Student: The target is proteasome assembly chaperone 4 from Naegleria, or possibly one domain of it.

Target sequence: MSDATLLQTINKMDASSNEMSIRPEKIVDSKLQIHKYCVPYLNEEKIYILVIINATTNQVWVWIGSQEAPTFKYLSIAMQSRLSPTPICTSVIGHSSMGLPSISSSIAERLTMKFKRVFIVSYNLKEDQDGQLQLFAEKNVFDIFKKLLN

Starting minibinder: MEKNNVNEEKVREIARKYDLELDRNMIELLKLVSENLSPETSKGVAYVIFLNLLMEIGGKKGFDSEIARELKEAFGFSEEKIKQVISLFEKYNQ

In silico complex, binder last:
Amino acid sequence: MSDATLLQTINKMDASSNEMSIRPEKIVDSKLQIHKYCVPYLNEEKIYILVIINATTNQVWVWIGSQEAPTFKYLSIAMQSRLSPTPICTSVIGHSSMGLPSISSSIAERLTMKFKRVFIVSYNLKEDQDGQLQLFAEKNVFDIFKKLLN
Amino acid sequence: MEKNNVNEEKVREIARKYDLELDRNMIELLKLVSENLSPETSKGVAYVIFLNLLMEIGGKKGFDSEIARELKEAFGFSEEKIKQVISLFEKYNQ
Repeated sequence: MSDATLLQTINKMDASSNEMSIRPEKIVDSKLQIHKYCVPYLNEEKIYILVIINATTNQVWVWIGSQEAPTFKYLSIAMQSRLSPTPICTSVIGHSSMGLPSISSSIAERLTMKFKRVFIVSYNLKEDQDGQLQLFAEKNVFDIFKKLLN
Repeated sequence: MEKNNVNEEKVREIARKYDLELDRNMIELLKLVSENLSPETSKGVAYVIFLNLLMEIGGKKGFDSEIARELKEAFGFSEEKIKQVISLFEKYNQ
């Protein structure tokens, strides 16, 4: 019943192997660039950030979670509009409370505004009392993309 | 908690229709959805597959009038949600 299988499966994906092999037709090397981060927060907490970049489309998926609860409860997508400077954002999984945007949507919108790419964001960390965990996670995500995307 | 039943054969049919190549990691995700995942995680992985498929389609040919129904048959998501996401990708590709 644990969702730890998702992390285990993603960890098994071959992100860097390009070694030649003899293969049947229709098998192609992965065009998904996978980056994995583990960031310590306070004493014993660890934040996991998984980034998948689709090299063909330059679209970016970000999962943010913890080892103890590797859940996938929220998913939002944001894209730059050609008709407006404000990104278009929608929640694909999860509910906004009383019309307020989710954390995933807020992060996706800000990432799209900054980096001008399609961002698909899943933020799954538990809500903390003062929001410092969220701020820390967001800062680390932005710092990662400053390095990865210029 | 709702269970998402991804129809792998239907996903492959959509990929062939739009001349898309399925990479190794996408195949692993398709297999994972059919295995022993929690319903929540299975739904999340199914959406990642769905969004990547839409991005590939939108980047090549655009969306025809039947794609929303085909995606509903393949992924089991609500047609309303599918059309909402398709509308976003259509704006992005204009």

Tutor: All structures and outcomes here are computed from predictions of the binding interface, not measured.

Student: The first variant combines V48L and M55Q in the binder's third helix. V48 rests against target W61 and F72, and M55 against target T57 and Q59. How does it fare?

Tutor: It comes out far ahead of the starting design in the prediction and becomes the current lead. L48 packs on target W61, while Q55 hydrogen bonds to target Q59 and the backbone of T57. An amide may suit that polar spot better than methionine, but the edits arrive together, so neither gets sole credit.

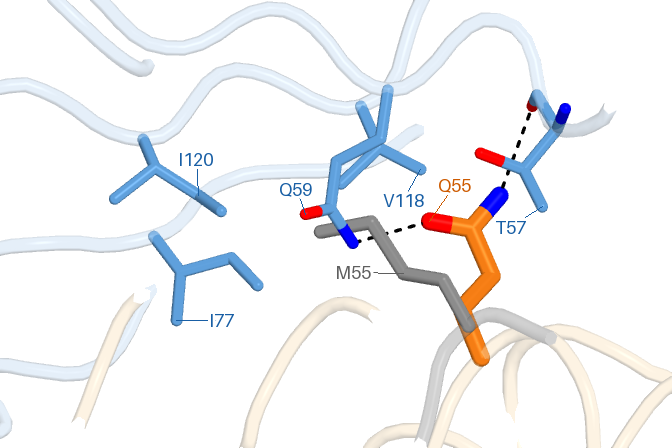
M55Q near target T57, Q59, I77, V118 and I120, with the old side chain gray, the new one orange and target residues blue. Dashes in these pictures mark polar contacts in a single prediction; the text follows the consensus of the predictions, so the two can differ.

Student: What about K81L, in the fifth helix? The lysine lies against target V92 and hydrogen bonds to the backbone of S91.

Tutor: The prediction puts it far behind the current lead, with no reliable placement of the binder. Leucine keeps hydrocarbon bulk but cannot donate that hydrogen bond, so the lysine's polar tip probably matters.

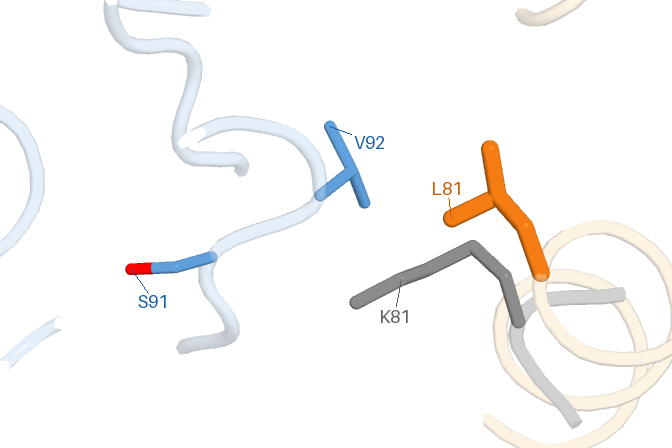
K81L beside target S91 and V92.

Student: In the second helix, binder L32 touches target T9 and K12. What does L32I do?

Tutor: It comes out behind. I32 keeps target T9 but no longer reaches K12. Isoleucine branches closer to the backbone, which may fit this helical surface less well.

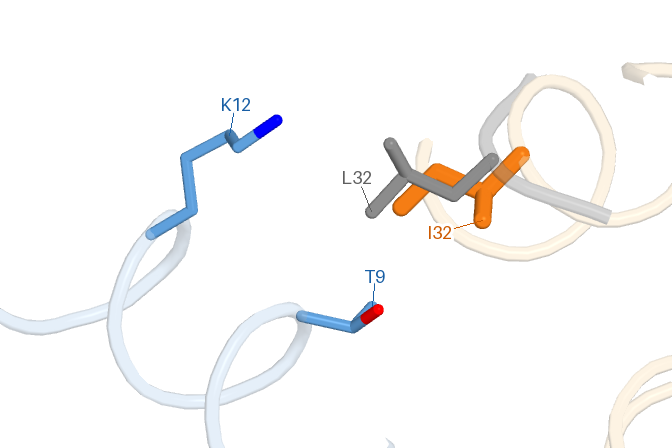
L32I beside target T9 and K12.

Student: Next are V85I and Y92L, both in the fifth helix. V85 only grazes target V92, and Y92 packs against target M79 and V118.

Tutor: That pair falls far behind in the prediction. I85 now packs on target V92, but L92 holds only M79, and binder Q55 loses both its hydrogen bonds. The missing aromatic ring could contribute, though this variant cannot separate the edits.

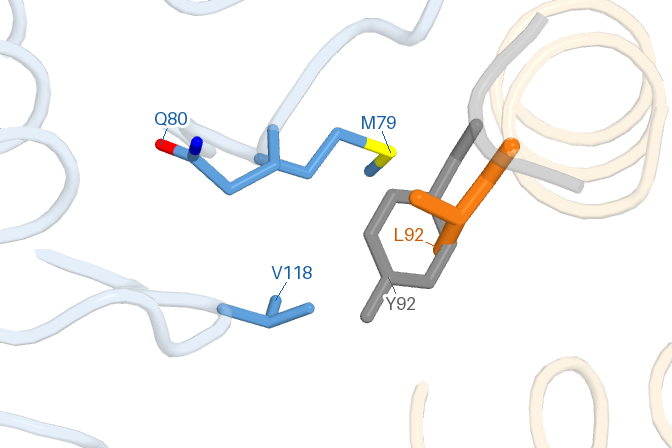
Y92L near target M79, Q80 and V118.

Student: And V85L alone, replacing that same valine at the edge of target V92?

Tutor: This one comes out ahead and becomes the current lead. L85 settles against target V92, so the longer side chain plausibly fills a gap. Isoleucine reaches it too, but appears only alongside another edit, so the two cannot be compared cleanly. Elsewhere, binder R24 gains a salt bridge to target D29, while K81 loses its bond to target S91, suggesting that particular bond is dispensable.

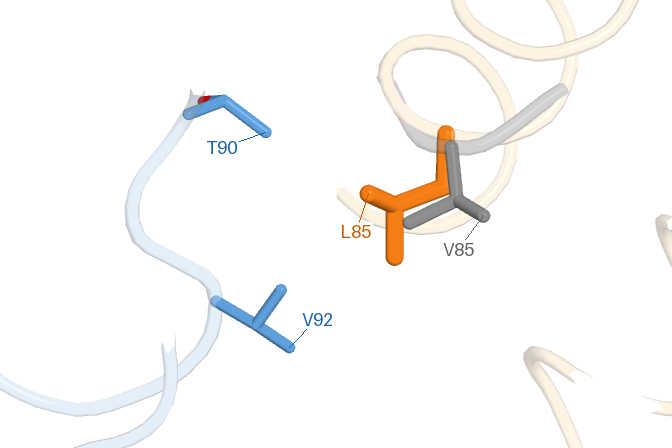
V85L beside target T90 and V92.

Student: Binder E28, in the second helix, has no consistent contact with the target. What happens with E28R?

Tutor: The variant is ahead in the prediction, and R28 is carried forward in the current lead. The arginine merely brushes target K12 and M13, so its own contacts don't explain the gain. Farther away, binder T41 and V45 pick up target F72, and L48 picks up target W63, which hints at an indirect effect.

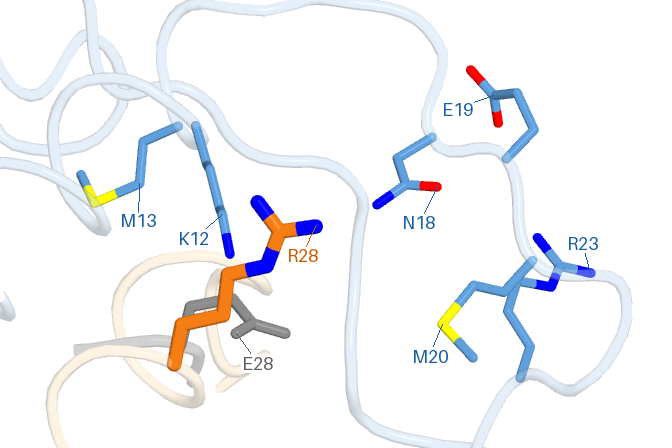
E28R near target K12, M13, N18, E19, M20 and R23.

Student: How about Y92L by itself, replacing the tyrosine that spans target M79 and V118?

Tutor: It ends up behind. Leucine again keeps target M79 and loses V118, and binder L48 slips off target W63. With the edit isolated, it seems likely that the ring's reach helps cover this hydrophobic patch.

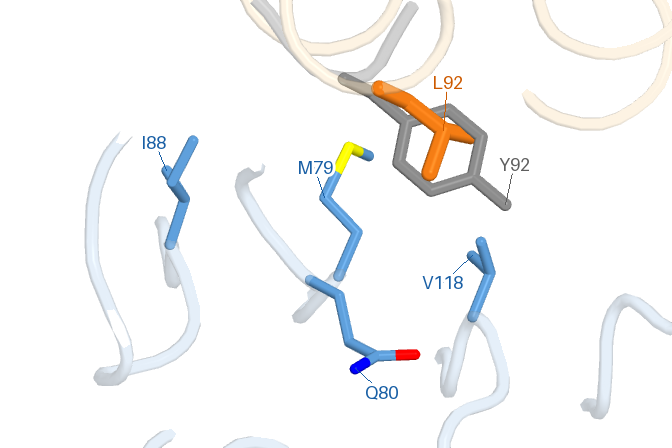
Y92L near target M79, Q80, I88 and V118.

Student: In the current lead, binder L48 sits among target W61, W63, F72, L75 and I120. What does L48A give?

Tutor: A variant that trails in the prediction. Of those target residues, alanine touches only W61. A lone methyl group probably leaves this aromatic and aliphatic pocket underfilled.

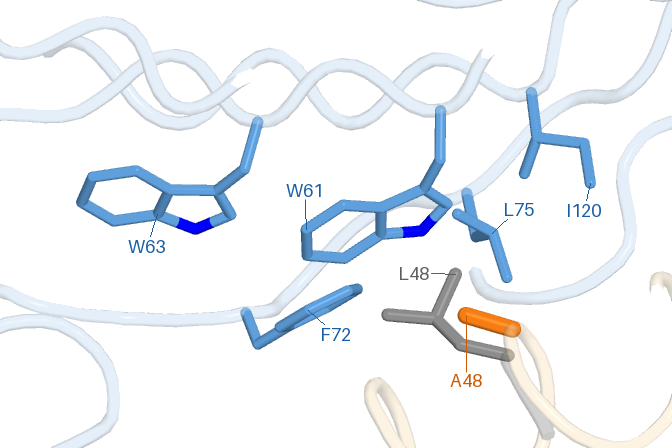
L48A among target W61, W63, F72, L75 and I120.

Student: Then L88Y, in the fifth helix. The leucine packs against target I77, M79 and I88.

Tutor: It comes out behind, although Y88 keeps those neighbors, hydrogen bonds to their backbones and adds target T90. Meanwhile binder L48 loses target W63, L51 loses target I77, and Q55 loses its bond to target T57. The larger ring may improve its own contacts at the expense of the third helix.

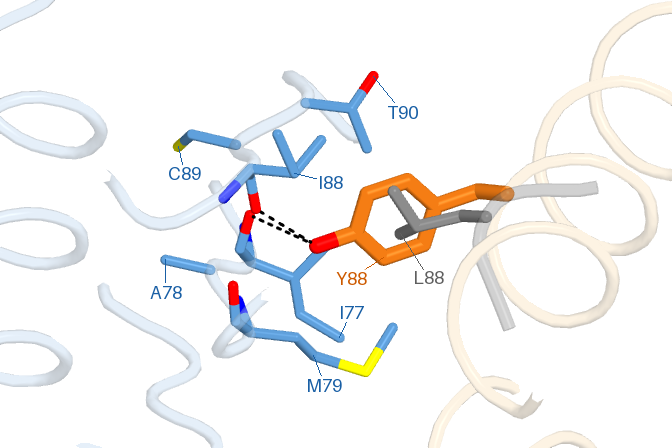
L88Y near target I77, A78, M79, I88, C89 and T90.

Student: What about E40D with E56K, both in the third helix? E40 lies against target F72 and K73, and E56 against target T57.

Tutor: Together they land behind in the prediction. The shorter D40 hardly reaches its target partners, while K56 still touches T57. Binder T41 and V45 also lose target F72. Either the shortening or the charge reversal could be responsible.

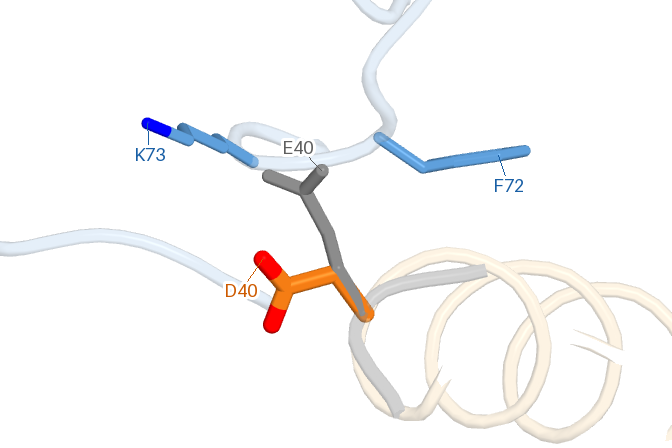
E40D beside target F72 and K73.

Student: Binder V45, on the same helix, packs against target L6 and F72. How does V45N do?

Tutor: It comes out far behind, and the prediction cannot place the binder with confidence. Asparagine is similar in size but polar, and burying an amide between leucine and phenylalanine would probably leave its hydrogen bonding unsatisfied.

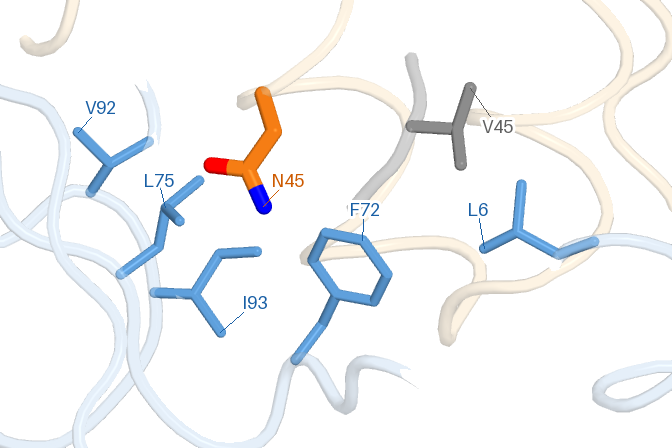
V45N laid onto the earlier design's pose, near target L6, F72, L75, V92 and I93.

Student: Its neighbor G44 makes only glancing contact with target F72, L75 and I93. What about G44L?

Tutor: That variant is behind as well. L44 packs on target F72, but binder E40 and V45 lose their hold on that ring. Glycine may leave the room that lets the helix sit close.

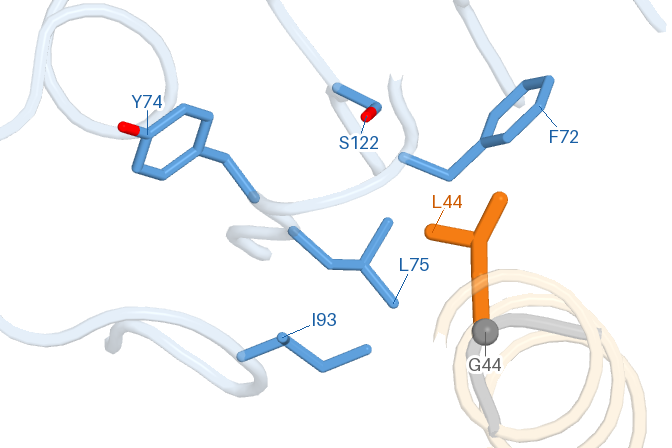
G44L near target F72, Y74, L75, I93 and S122.

Student: F89Y adds a hydroxyl to a fifth-helix ring that rests on target I77 and M79. What is the result?

Tutor: The prediction places it behind the current lead. Y89 keeps both contacts and adds a hydrogen bond to target Q59, while the distant salt bridge from binder D19 to target K26 disappears. The local contacts don't explain the setback, though partly burying a hydroxyl might cost more than its bond repays.

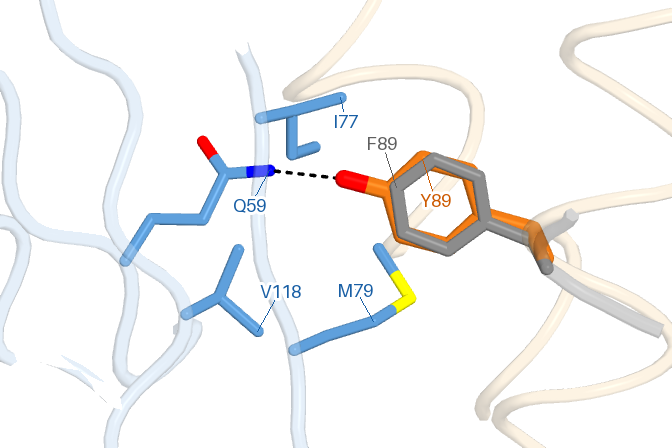
F89Y near target Q59, I77, M79 and V118.

Student: Now L22F and D23H, in the loop before the second helix. L22 makes backbone hydrogen bonds with target K26 and V28, and D23 bonds to target S30 and the backbone of K31.

Tutor: They come out far behind, with no dependable pose in the prediction. Histidine may not reproduce aspartate's hydrogen bonds, or phenylalanine's bulk may disturb the backbone pairing. The two effects cannot be told apart here.

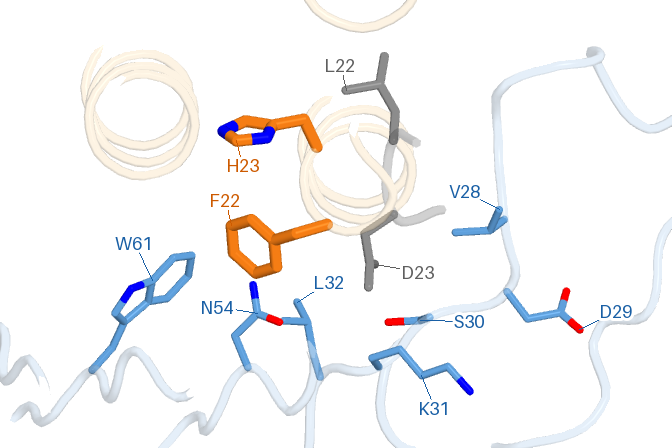
L22F and D23H laid onto the earlier design's pose, near target V28, D29, S30, K31, L32, N54 and W61.

Student: What about L48V with N93Y? L48 occupies the target pocket around W61, and N93, at the end of the fifth helix, just skims target R82.

Tutor: This variant finishes behind. Y93 still only skims target R82. V48 keeps target W61 and L75 but gives up W63, F72 and I120, and binder M26 and L29 lose W61. An underfilled pocket would agree with the alanine result, though N93Y may contribute.

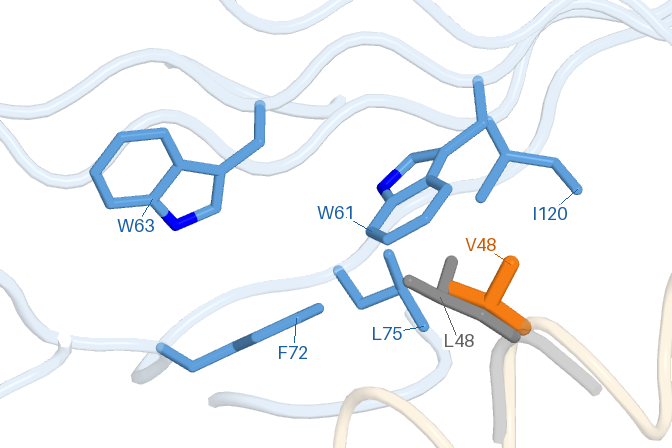
L48V among target W61, W63, F72, L75 and I120.

Student: In the fifth helix, Q84 hydrogen bonds to target T90, and F89 lies on target I77 and M79. What do Q84M and F89H do together?

Tutor: They leave the design far behind in the prediction, and the binder shifts position. M84 trades the hydrogen bond for packing on target V92, while H89 finds no stable contact. A smaller, more polar ring plausibly suits that hydrophobic patch poorly, but the lost bond could matter too.

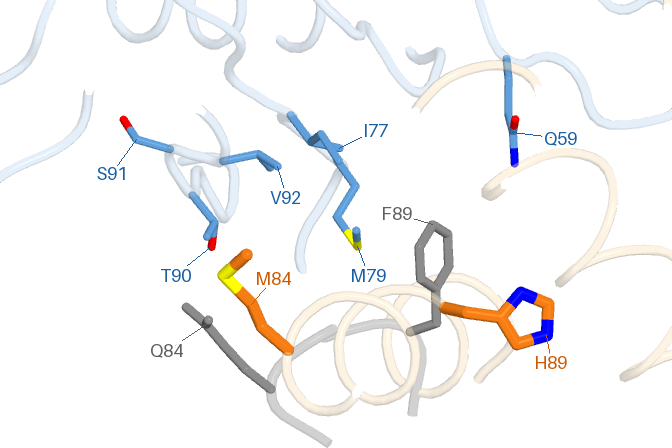
Q84M and F89H near target Q59, I77, M79, T90, S91 and V92.

Student: And Y47I with L48V? Binder Y47 packs against target V92 and I93, beside L48 in its pocket.

Tutor: The pair comes out far behind. I47 keeps both target contacts and adds L75, but V48 retains only W61, which binder M26 and L29 again lose. A poorly filled pocket may be to blame, as may two adjacent beta-branched residues, which helices tend to disfavor. Neither edit is isolated.

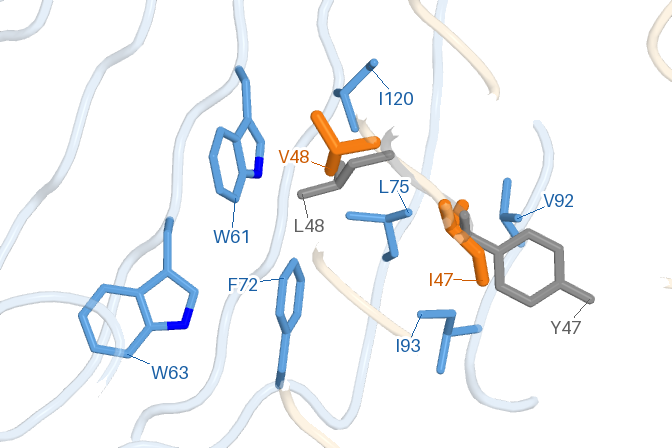
Y47I and L48V near target W61, W63, F72, L75, V92, I93 and I120.

Student: Which design is best overall?

Tutor: The current lead, carrying E28R, V48L, M55Q and V85L. It comes out far ahead of the start, with a confidently predicted interface.

Final sequence: MEKNNVNEEKVREIARKYDLELDRNMIRLLKLVSENLSPETSKGVAYLIFLNLLQEIGGKKGFDSEIARELKEAFGFSEEKIKQLISLFEKYNQ

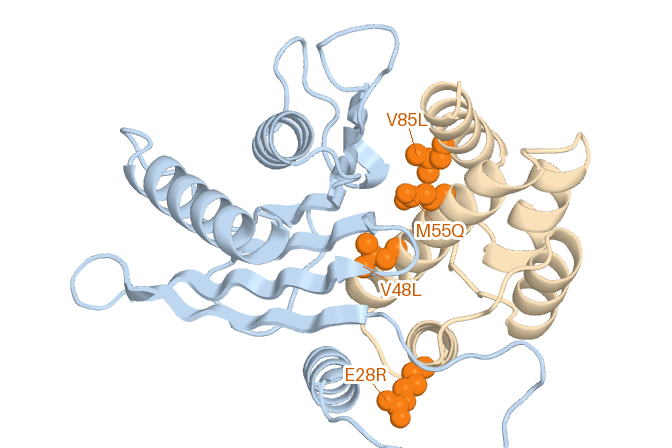
The final complex, with the target pale blue, the binder pale orange and side chains that differ from the start as orange spheres.

Student: So what does this target want from a binder?

Tutor: The predictions favor well-fitted hydrophobic side chains on the third and fifth helices. That means leucine at binder position 48 for the target's W61 pocket, valine at 45 against target L6 and F72, and leucine at 85 on target V92. Binder L88, F89 and Y92 cover the target patch formed by I77, M79, I88 and V118. On the second helix, leucine is preferred to isoleucine at 32, and arginine to glutamate at 28, the latter for unclear reasons.

Around that core, they favor keeping binder K81 and the L22 and D23 loop that bonds to the target. Q55, paired with target T57 and Q59, and Q84, paired with target T90, are also part of the best design, though neither is tested alone.

They disfavor shrinking binder positions 48 or 92, making 45 polar, and putting leucine at 44 or 81. Tyrosine at 88 or 89 also falls behind despite new hydrogen bonds, so an added contact needs to be weighed against the predicted fit of the whole interface.